Target, a cation transporter from Bacillales (possibly one domain of it): MITAKMIVQNMKTEQDKQKVDAVLHDVWGVRQVEADLTTKEVLISYNENAASLHDFEQAIIDCGYQLAPQAE

Starting antibody Fv, with heavy and light chains each numbered sequentially: VH: QVQLQQSGAELAKPGASVNLSCKASGYTFTSYYMHWVKQRPGQGLEWIGYILAKYGFISYNQQFKDKATLTADKSSSTAYMQLSRLTYEDSSVYYCARLPIRGGGGPYAMDVWGTGTTVTVSS VL: DVLMTQIPLSLPVSLGDQASISCRSSQNLVLSDGESYLEWYLQKPGQSPKLLIYKVSNLASGVPDRFSGSGSGTDFTLKISRVEAEDLGVYYCFQRYQVPPTFGSGTKLEIK

Folding the sequences together gives this model.
Amino acid sequence: MITAKMIVQNMKTEQDKQKVDAVLHDVWGVRQVEADLTTKEVLISYNENAASLHDFEQAIIDCGYQLAPQAE
Amino acid sequence: QVQLQQSGAELAKPGASVNLSCKASGYTFTSYYMHWVKQRPGQGLEWIGYILAKYGFISYNQQFKDKATLTADKSSSTAYMQLSRLTYEDSSVYYCARLPIRGGGGPYAMDVWGTGTTVTVSS
Amino acid sequence: DVLMTQIPLSLPVSLGDQASISCRSSQNLVLSDGESYLEWYLQKPGQSPKLLIYKVSNLASGVPDRFSGSGSGTDFTLKISRVEAEDLGVYYCFQRYQVPPTFGSGTKLEIK
Repeated sequence: MITAKMIVQNMKTEQDKQKVDAVLHDVWGVRQVEADLTTKEVLISYNENAASLHDFEQAIIDCGYQLAPQAE
Repeated sequence: QVQLQQSGAELAKPGASVNLSCKASGYTFTSYYMHWVKQRPGQGLEWIGYILAKYGFISYNQQFKDKATLTADKSSSTAYMQLSRLTYEDSSVYYCARLPIRGGGGPYAMDVWGTGTTVTVSS
Repeated sequence: DVLMTQIPLSLPVSLGDQASISCRSSQNLVLSDGESYLEWYLQKPGQSPKLLIYKVSNLASGVPDRFSGSGSGTDFTLKISRVEAEDLGVYYCFQRYQVPPTFGSGTKLEIK
């Protein structure tokens, strides 16, 4: 179990938060998703043997949201 | 076989509305986004929006938010697009195309497109 | 919106020639992991677009290996090592990394 953090730049409303939450929970291996509309931060607790950061990025982009560049 | 069968050609007058359909077969309808794309005669492709029937999520290109209305019927595996207040600029071929919800091992892109529906707006 | 510029707009060739099509985005399409969501579609006359390449360089199922894709950042290229008659049509690059997703203007591959 590890945690990833992403910044979802255009997540502005509760509806946006619900979309992001739903599509991330569809990724197999995700345990917990916490999204904050003020900071635009999304924290994902997941099984690193079942999922990767790439899977979460794909899910967010595909549902129409923009990710901030990350420093890694 | 995976197929997206679109409804037949539409001839409409300015100011009217038309409803276009895209019937999916050969795959799980709720596991894919359905995207809609416009192509004017002799011109390129414009993204209209998507619907994800699993959750009822819809997203529009801002240029089309007052023109297009996307719906889906899970029981018939059919996506719909209504075009309202038609003008001559709405005369185009309209395509549906699927996109997987989750990446997997295959093409993570719009791998299957519908047959296209031609809409002609004429007085 | 991300502007996708294709060069050339028209590419006349003889069968058997090499062909090269350029696509440039107005914004960087690269994520922190180096992936770019850049795709190539071919629309043959009278047909729907068909997926050729996804994630810059991956051939879709059934696409011949005479097709290749490359590039990163803002500059992307599709190449055909030996053009065949079935390759004729309009090629579109497509980004879905930034909202709204956008297509390039198209490159028509046609016989001289």

The site includes two helical stretches of the target, around K19–D26 and H54–C63, and the loop that follows C63. Binder residues are always marked heavy or light, and unmarked residues belong to the target. All structures and binding outcomes here come from computation, with nothing measured.

## Mutant 1: heavy Y33K

Heavy Y33, in CDR-H1, packs against D62 and C63 and hydrogen-bonds to the C63 backbone. If the binder carried lysine here, would its predicted binding get stronger?

Result: No, it would weaken sharply. No reliable pose emerges. Lysine could in principle pair with D62, but a flexible chain probably cannot replace the ring and its hydroxyl.

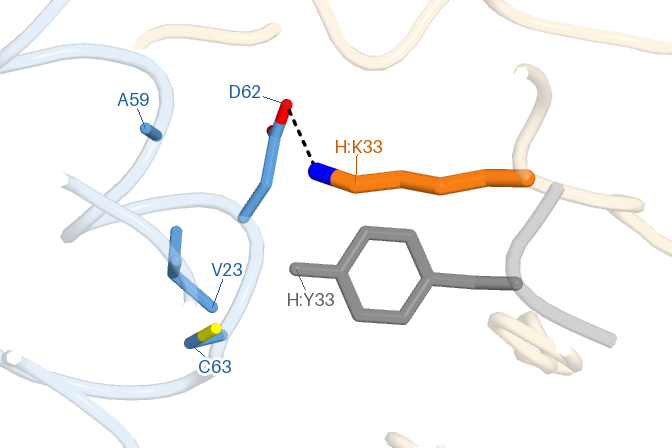
Heavy Y33K near V23, A59, D62 and C63, with the old side chain gray, the new one orange and target residues blue. Here and below, any dashes link polar atoms that lie close in one sampled model; some don't hold up in repeat predictions, and the text doesn't count them.

## Mutant 2: heavy Y33H

If heavy Y33 instead becomes histidine, a smaller polar ring facing D62 and C63, does predicted binding go down?

Result: Yes, it drops steeply, again without a dependable pose. Histidine may be too short to reach the C63 backbone.

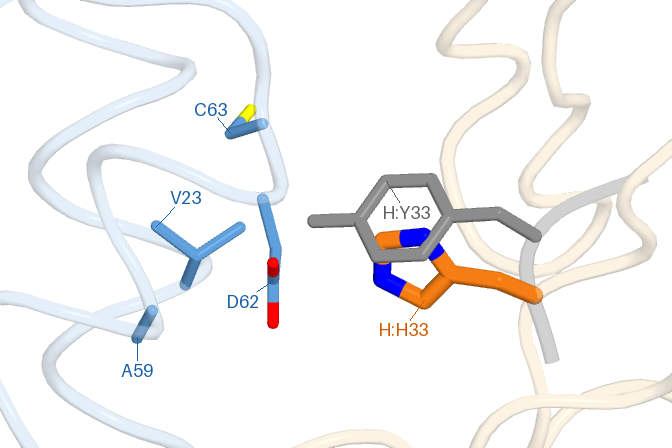
Heavy Y33H with target V23, A59, D62 and C63.

## Mutant 3: heavy Y33W

What is the expected outcome of heavy Y33W, which offers D62 and C63 a larger ring?

Result: Probably diminished binding, though less so than with lysine or histidine. The pose is uncertain. Tryptophan may preserve some packing while placing its hydrogen-bond donor poorly.

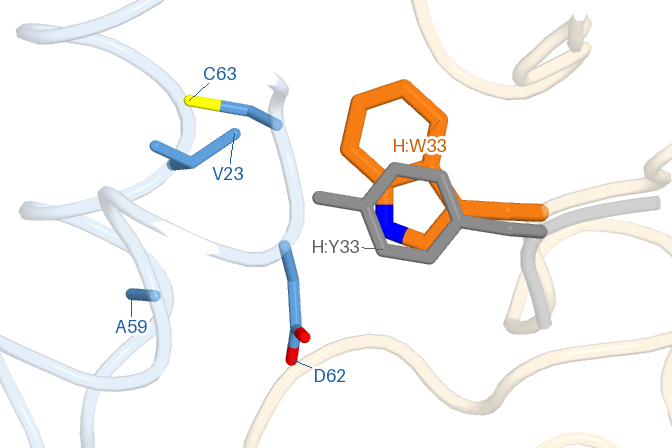
Heavy Y33W with target V23, A59, D62 and C63.

## Mutant 4: heavy K54A

Heavy K54, in CDR-H2, forms a salt bridge with D26. Would alanine here strengthen predicted binding?

Result: No, it would weaken it. The complex cannot be modelled with confidence, and the missing charge pair is the likely cause.

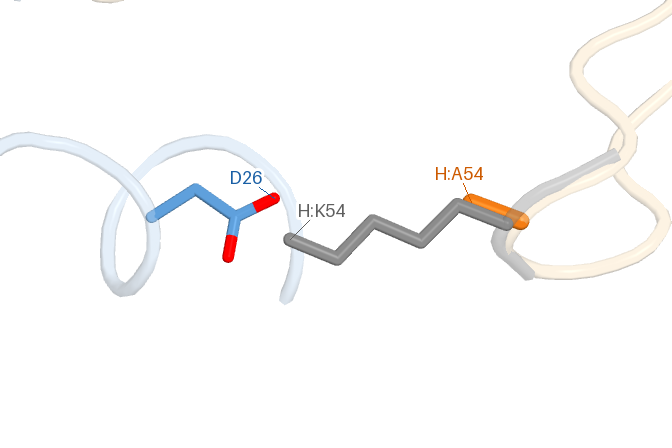
Heavy K54A beside target D26.

## Mutant 5: light D33Y

Light D33, in CDR-L1, hydrogen-bonds to H54 and lies close to the similarly charged E57. With tyrosine in its place, does modelled binding go down?

Result: No, it goes up, and this mutant becomes the working design. The tyrosine makes no lasting target contact, so the benefit probably comes from relieving repulsion with E57, even at the cost of a hydrogen bond.

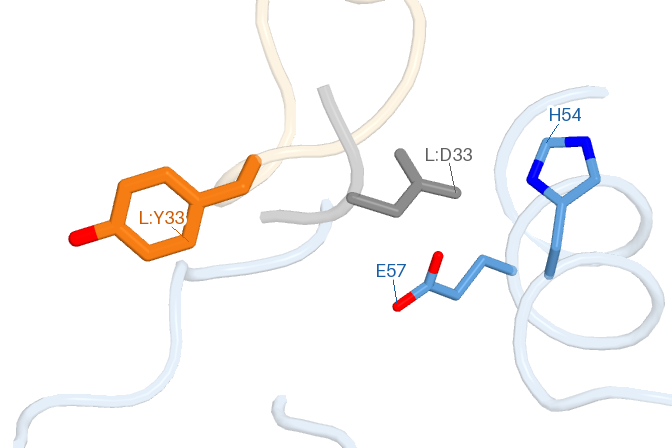
Light D33Y near target H54 and E57.

## Mutant 6: light Q98F

In the working design, light Q98 of CDR-L3 rests against Q66 and hydrogen-bonds to it. What is the expected outcome of phenylalanine here?

Result: Probably unchanged binding, and the mutation is not kept. The ring still packs against Q66. Heavy F57 now meets Q18, and light Y97 hydrogen-bonds to the L67 backbone, perhaps offsetting the lost bond.

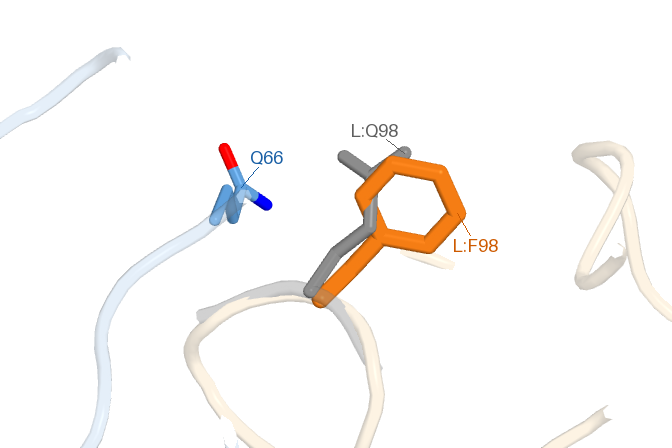
Light Q98F beside target Q66.

## Mutant 7: light Q98M

If light Q98 became methionine, which is similar in length but cannot make the same hydrogen bond to Q66, would predicted binding get stronger?

Result: No, it would stay about the same, so glutamine remains. Methionine only grazes Q66. Together, the two substitutions suggest that this side-chain contact contributes little.

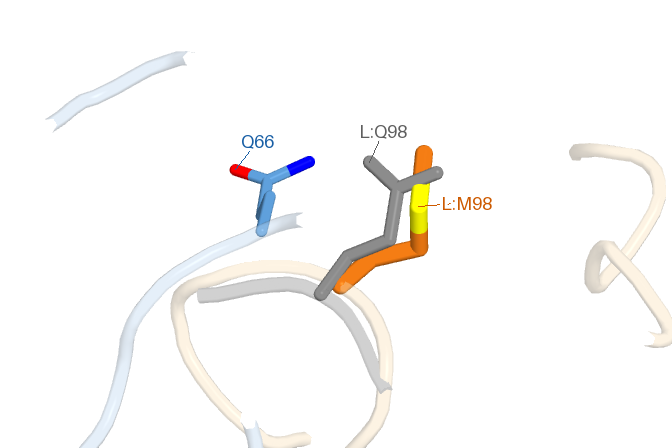
Light Q98M beside target Q66.

## Mutant 8: heavy G103K

Heavy G103, in CDR-H3, has no consistent contact with the target. If lysine is introduced, does predicted binding fall?

Result: No, it rises greatly, and the mutation joins the working design. Heavy K103 lies against D55, while light R96 gains packing and a backbone hydrogen bond with Q58. The backbone bond from heavy I58 to K19 disappears, as does the contact of light Y37 with I61. A long, positive side chain plausibly suits this acidic helix, although no salt bridge to D55 appears.

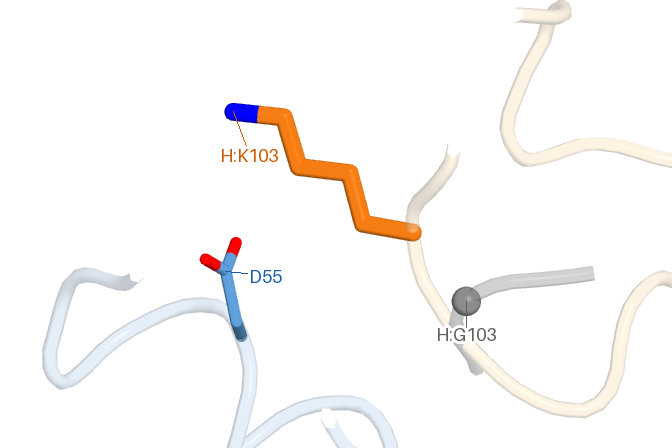
Heavy G103K beside target D55.

## Mutant 9: heavy I58P

Heavy I58, in CDR-H2, now only brushes K19. What is the expected outcome of proline at this position?

Result: Probably much diminished binding, with no trustworthy pose. Little direct contact is at stake, so proline's constrained backbone may be distorting the segment that carries heavy K54, Y55 and F57.

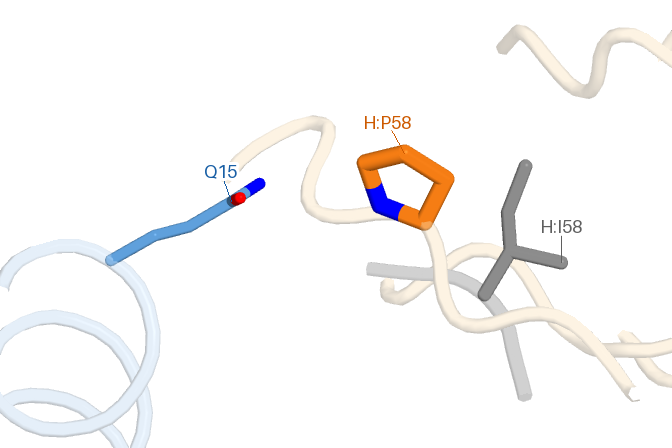
Heavy I58P with target Q15.

## Mutant 10: heavy F57L

Heavy F57 packs against K19 and A22. If the binder carried leucine there, would modelled binding get stronger?

Result: No, it would be far weaker, and the pose becomes unreliable. Leucine is also hydrophobic, which suggests that this helix face needs the breadth or flatness of the ring.

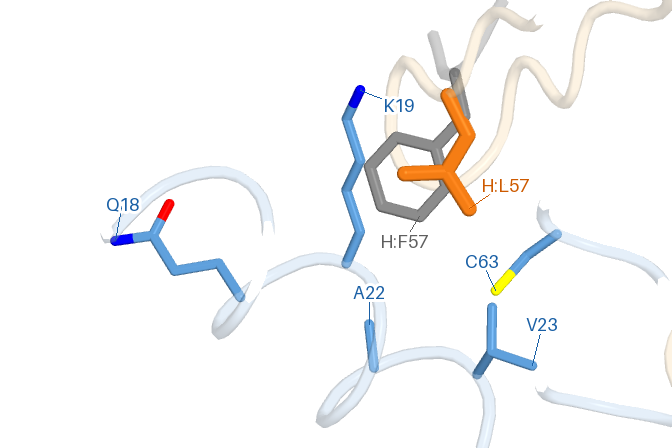
Heavy F57L with target Q18, K19, A22, V23 and C63.

## Mutant 11: heavy I58W

If tryptophan replaces heavy I58, with its faint contact to K19, does predicted binding go down?

Result: No, it improves, and the working design takes on the mutation. The backbone hydrogen bond to K19 returns, and light Y33 now touches E72. The new ring itself does not pack against the target, so it may act indirectly by positioning the backbone.

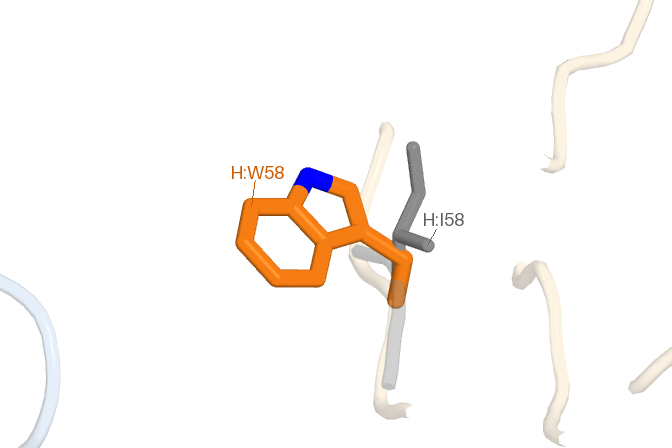
Heavy I58W, with no target residue close enough to be drawn.

## Mutant 12: heavy Y50D

Heavy Y50, in CDR-H2, packs against C63 and hydrogen-bonds to its backbone. What is the expected outcome of aspartate here?

Result: Probably a large loss of binding. The aspartate gives up both interactions and makes only marginal contact with D62. Light Y33 picks up L53, but heavy F57 loses V23, heavy K103 loses D55, and light S32 loses a hydrogen bond to E57. The short acid likely fails to reach C63 and may be repelled by D62.

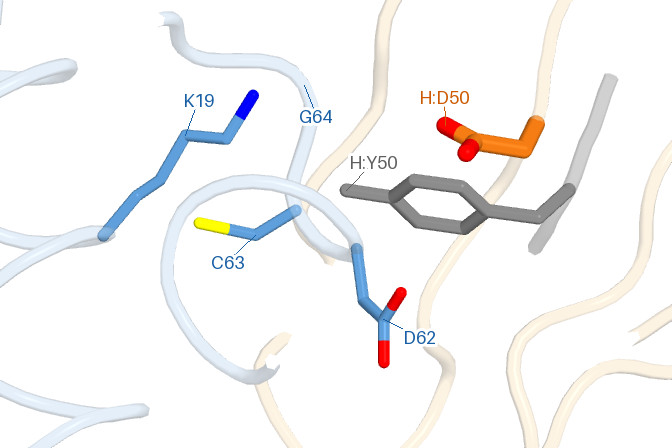
Heavy Y50D with target K19, D62, C63 and G64.

## Mutant 13: heavy Y108R

Heavy Y108, in CDR-H3, lies against Q58. Would arginine here make predicted binding stronger?

Result: No, it would weaken instead. Arginine keeps the Q58 contact and forms a salt bridge with D62. Heavy K103 also bridges to D55, and light Y33 and Y37 gain packing. However, heavy F57 leaves V23, and heavy R102 stops packing against D26 and V27. The binder seems to shift, losing more on that side of the site than the new charge pairs supply.

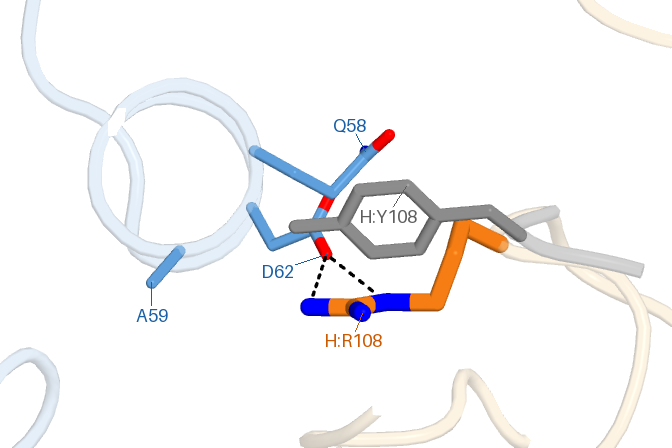
Heavy Y108R with target Q58, A59 and D62, the old binder laid onto the new pose.

## Mutant 14: light Y37L

Light Y37, in CDR-L1, packs against H54 and hydrogen-bonds to it. With leucine in its place, does computed binding go down?

Result: Yes, it drops heavily. Leucine contacts I61 instead, as does light Y97, while heavy F57 loses V23 and heavy R102 loses its packing on D26 and V27. The tyrosine's hold on H54 probably helps orient the whole Fv.

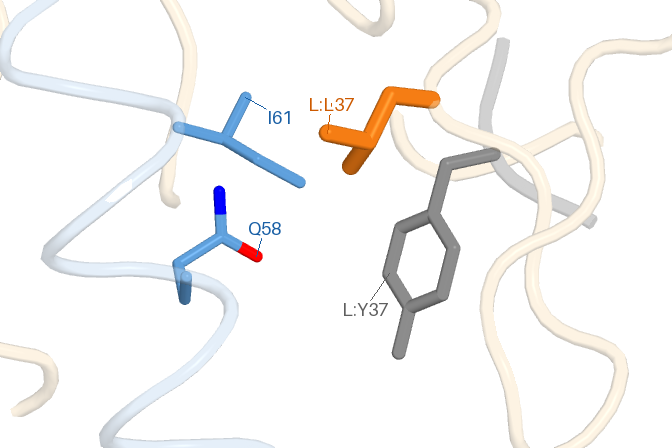
Light Y37L with target Q58 and I61, the old binder laid onto the new pose.

## Mutant 15: heavy Y33F

Heavy Y33 still packs against D62 and C63 and hydrogen-bonds to the C63 backbone. What is the expected outcome of phenylalanine, which removes only the hydroxyl?

Result: Probably much diminished binding. The ring keeps its packing, but the hydrogen bond is gone. Heavy K103 gains a salt bridge to D55 and light Y33 meets H54 and E57, while heavy F57, I101 and R102 lose V23, D26 and V27, respectively. A precisely placed hydroxyl appears to matter, which fits all four substitutions at this position.

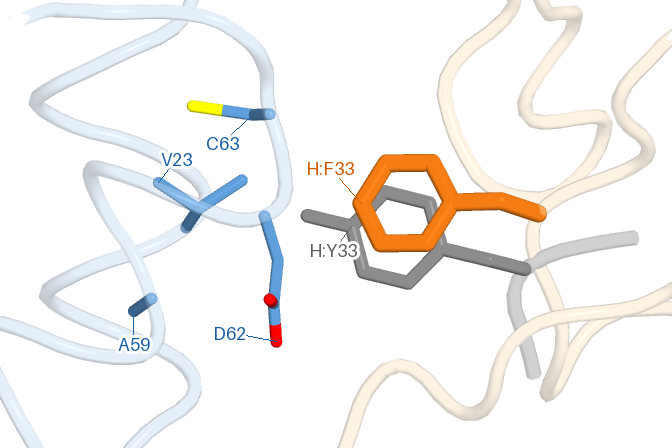
Heavy Y33F with target V23, A59, D62 and C63.

## The resulting design

The best design carries light D33Y, heavy G103K and heavy I58W. It has a confidently modelled interface and is predicted to bind far better than the starting Fv.

Its sequence: VH: QVQLQQSGAELAKPGASVNLSCKASGYTFTSYYMHWVKQRPGQGLEWIGYILAKYGFWSYNQQFKDKATLTADKSSSTAYMQLSRLTYEDSSVYYCARLPIRKGGGPYAMDVWGTGTTVTVSS VL: DVLMTQIPLSLPVSLGDQASISCRSSQNLVLSYGESYLEWYLQKPGQSPKLLIYKVSNLASGVPDRFSGSGSGTDFTLKISRVEAEDLGVYYCFQRYQVPPTFGSGTKLEIK

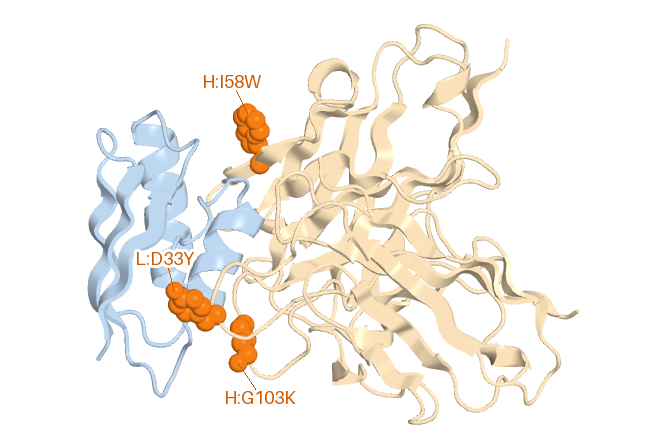
The final complex, with the target pale blue, the binder pale orange and side chains that differ from the start as orange spheres.

## What the target wants

The predictions favor tyrosines at heavy 33 and heavy 50, both packing against C63 and hydrogen-bonding to its backbone, and another at light 37 to hold H54. The helix face around K19, A22 and V23 prefers an aromatic ring at heavy 57. Tryptophan suits heavy 58, where the contact runs through the backbone.

Positive side chains are favored at heavy 54, opposite D26, and at heavy 103, beside D55. A neutral residue is preferred at light 33, near E57, while light 98 tolerates both hydrophobic replacements tried.

The predictions argue against replacing the anchoring aromatics, putting proline at heavy 58, or placing acids near E57 and D62. Added positive charge does not help everywhere: tyrosine is favored over arginine at heavy 108, despite the salt bridge that arginine makes.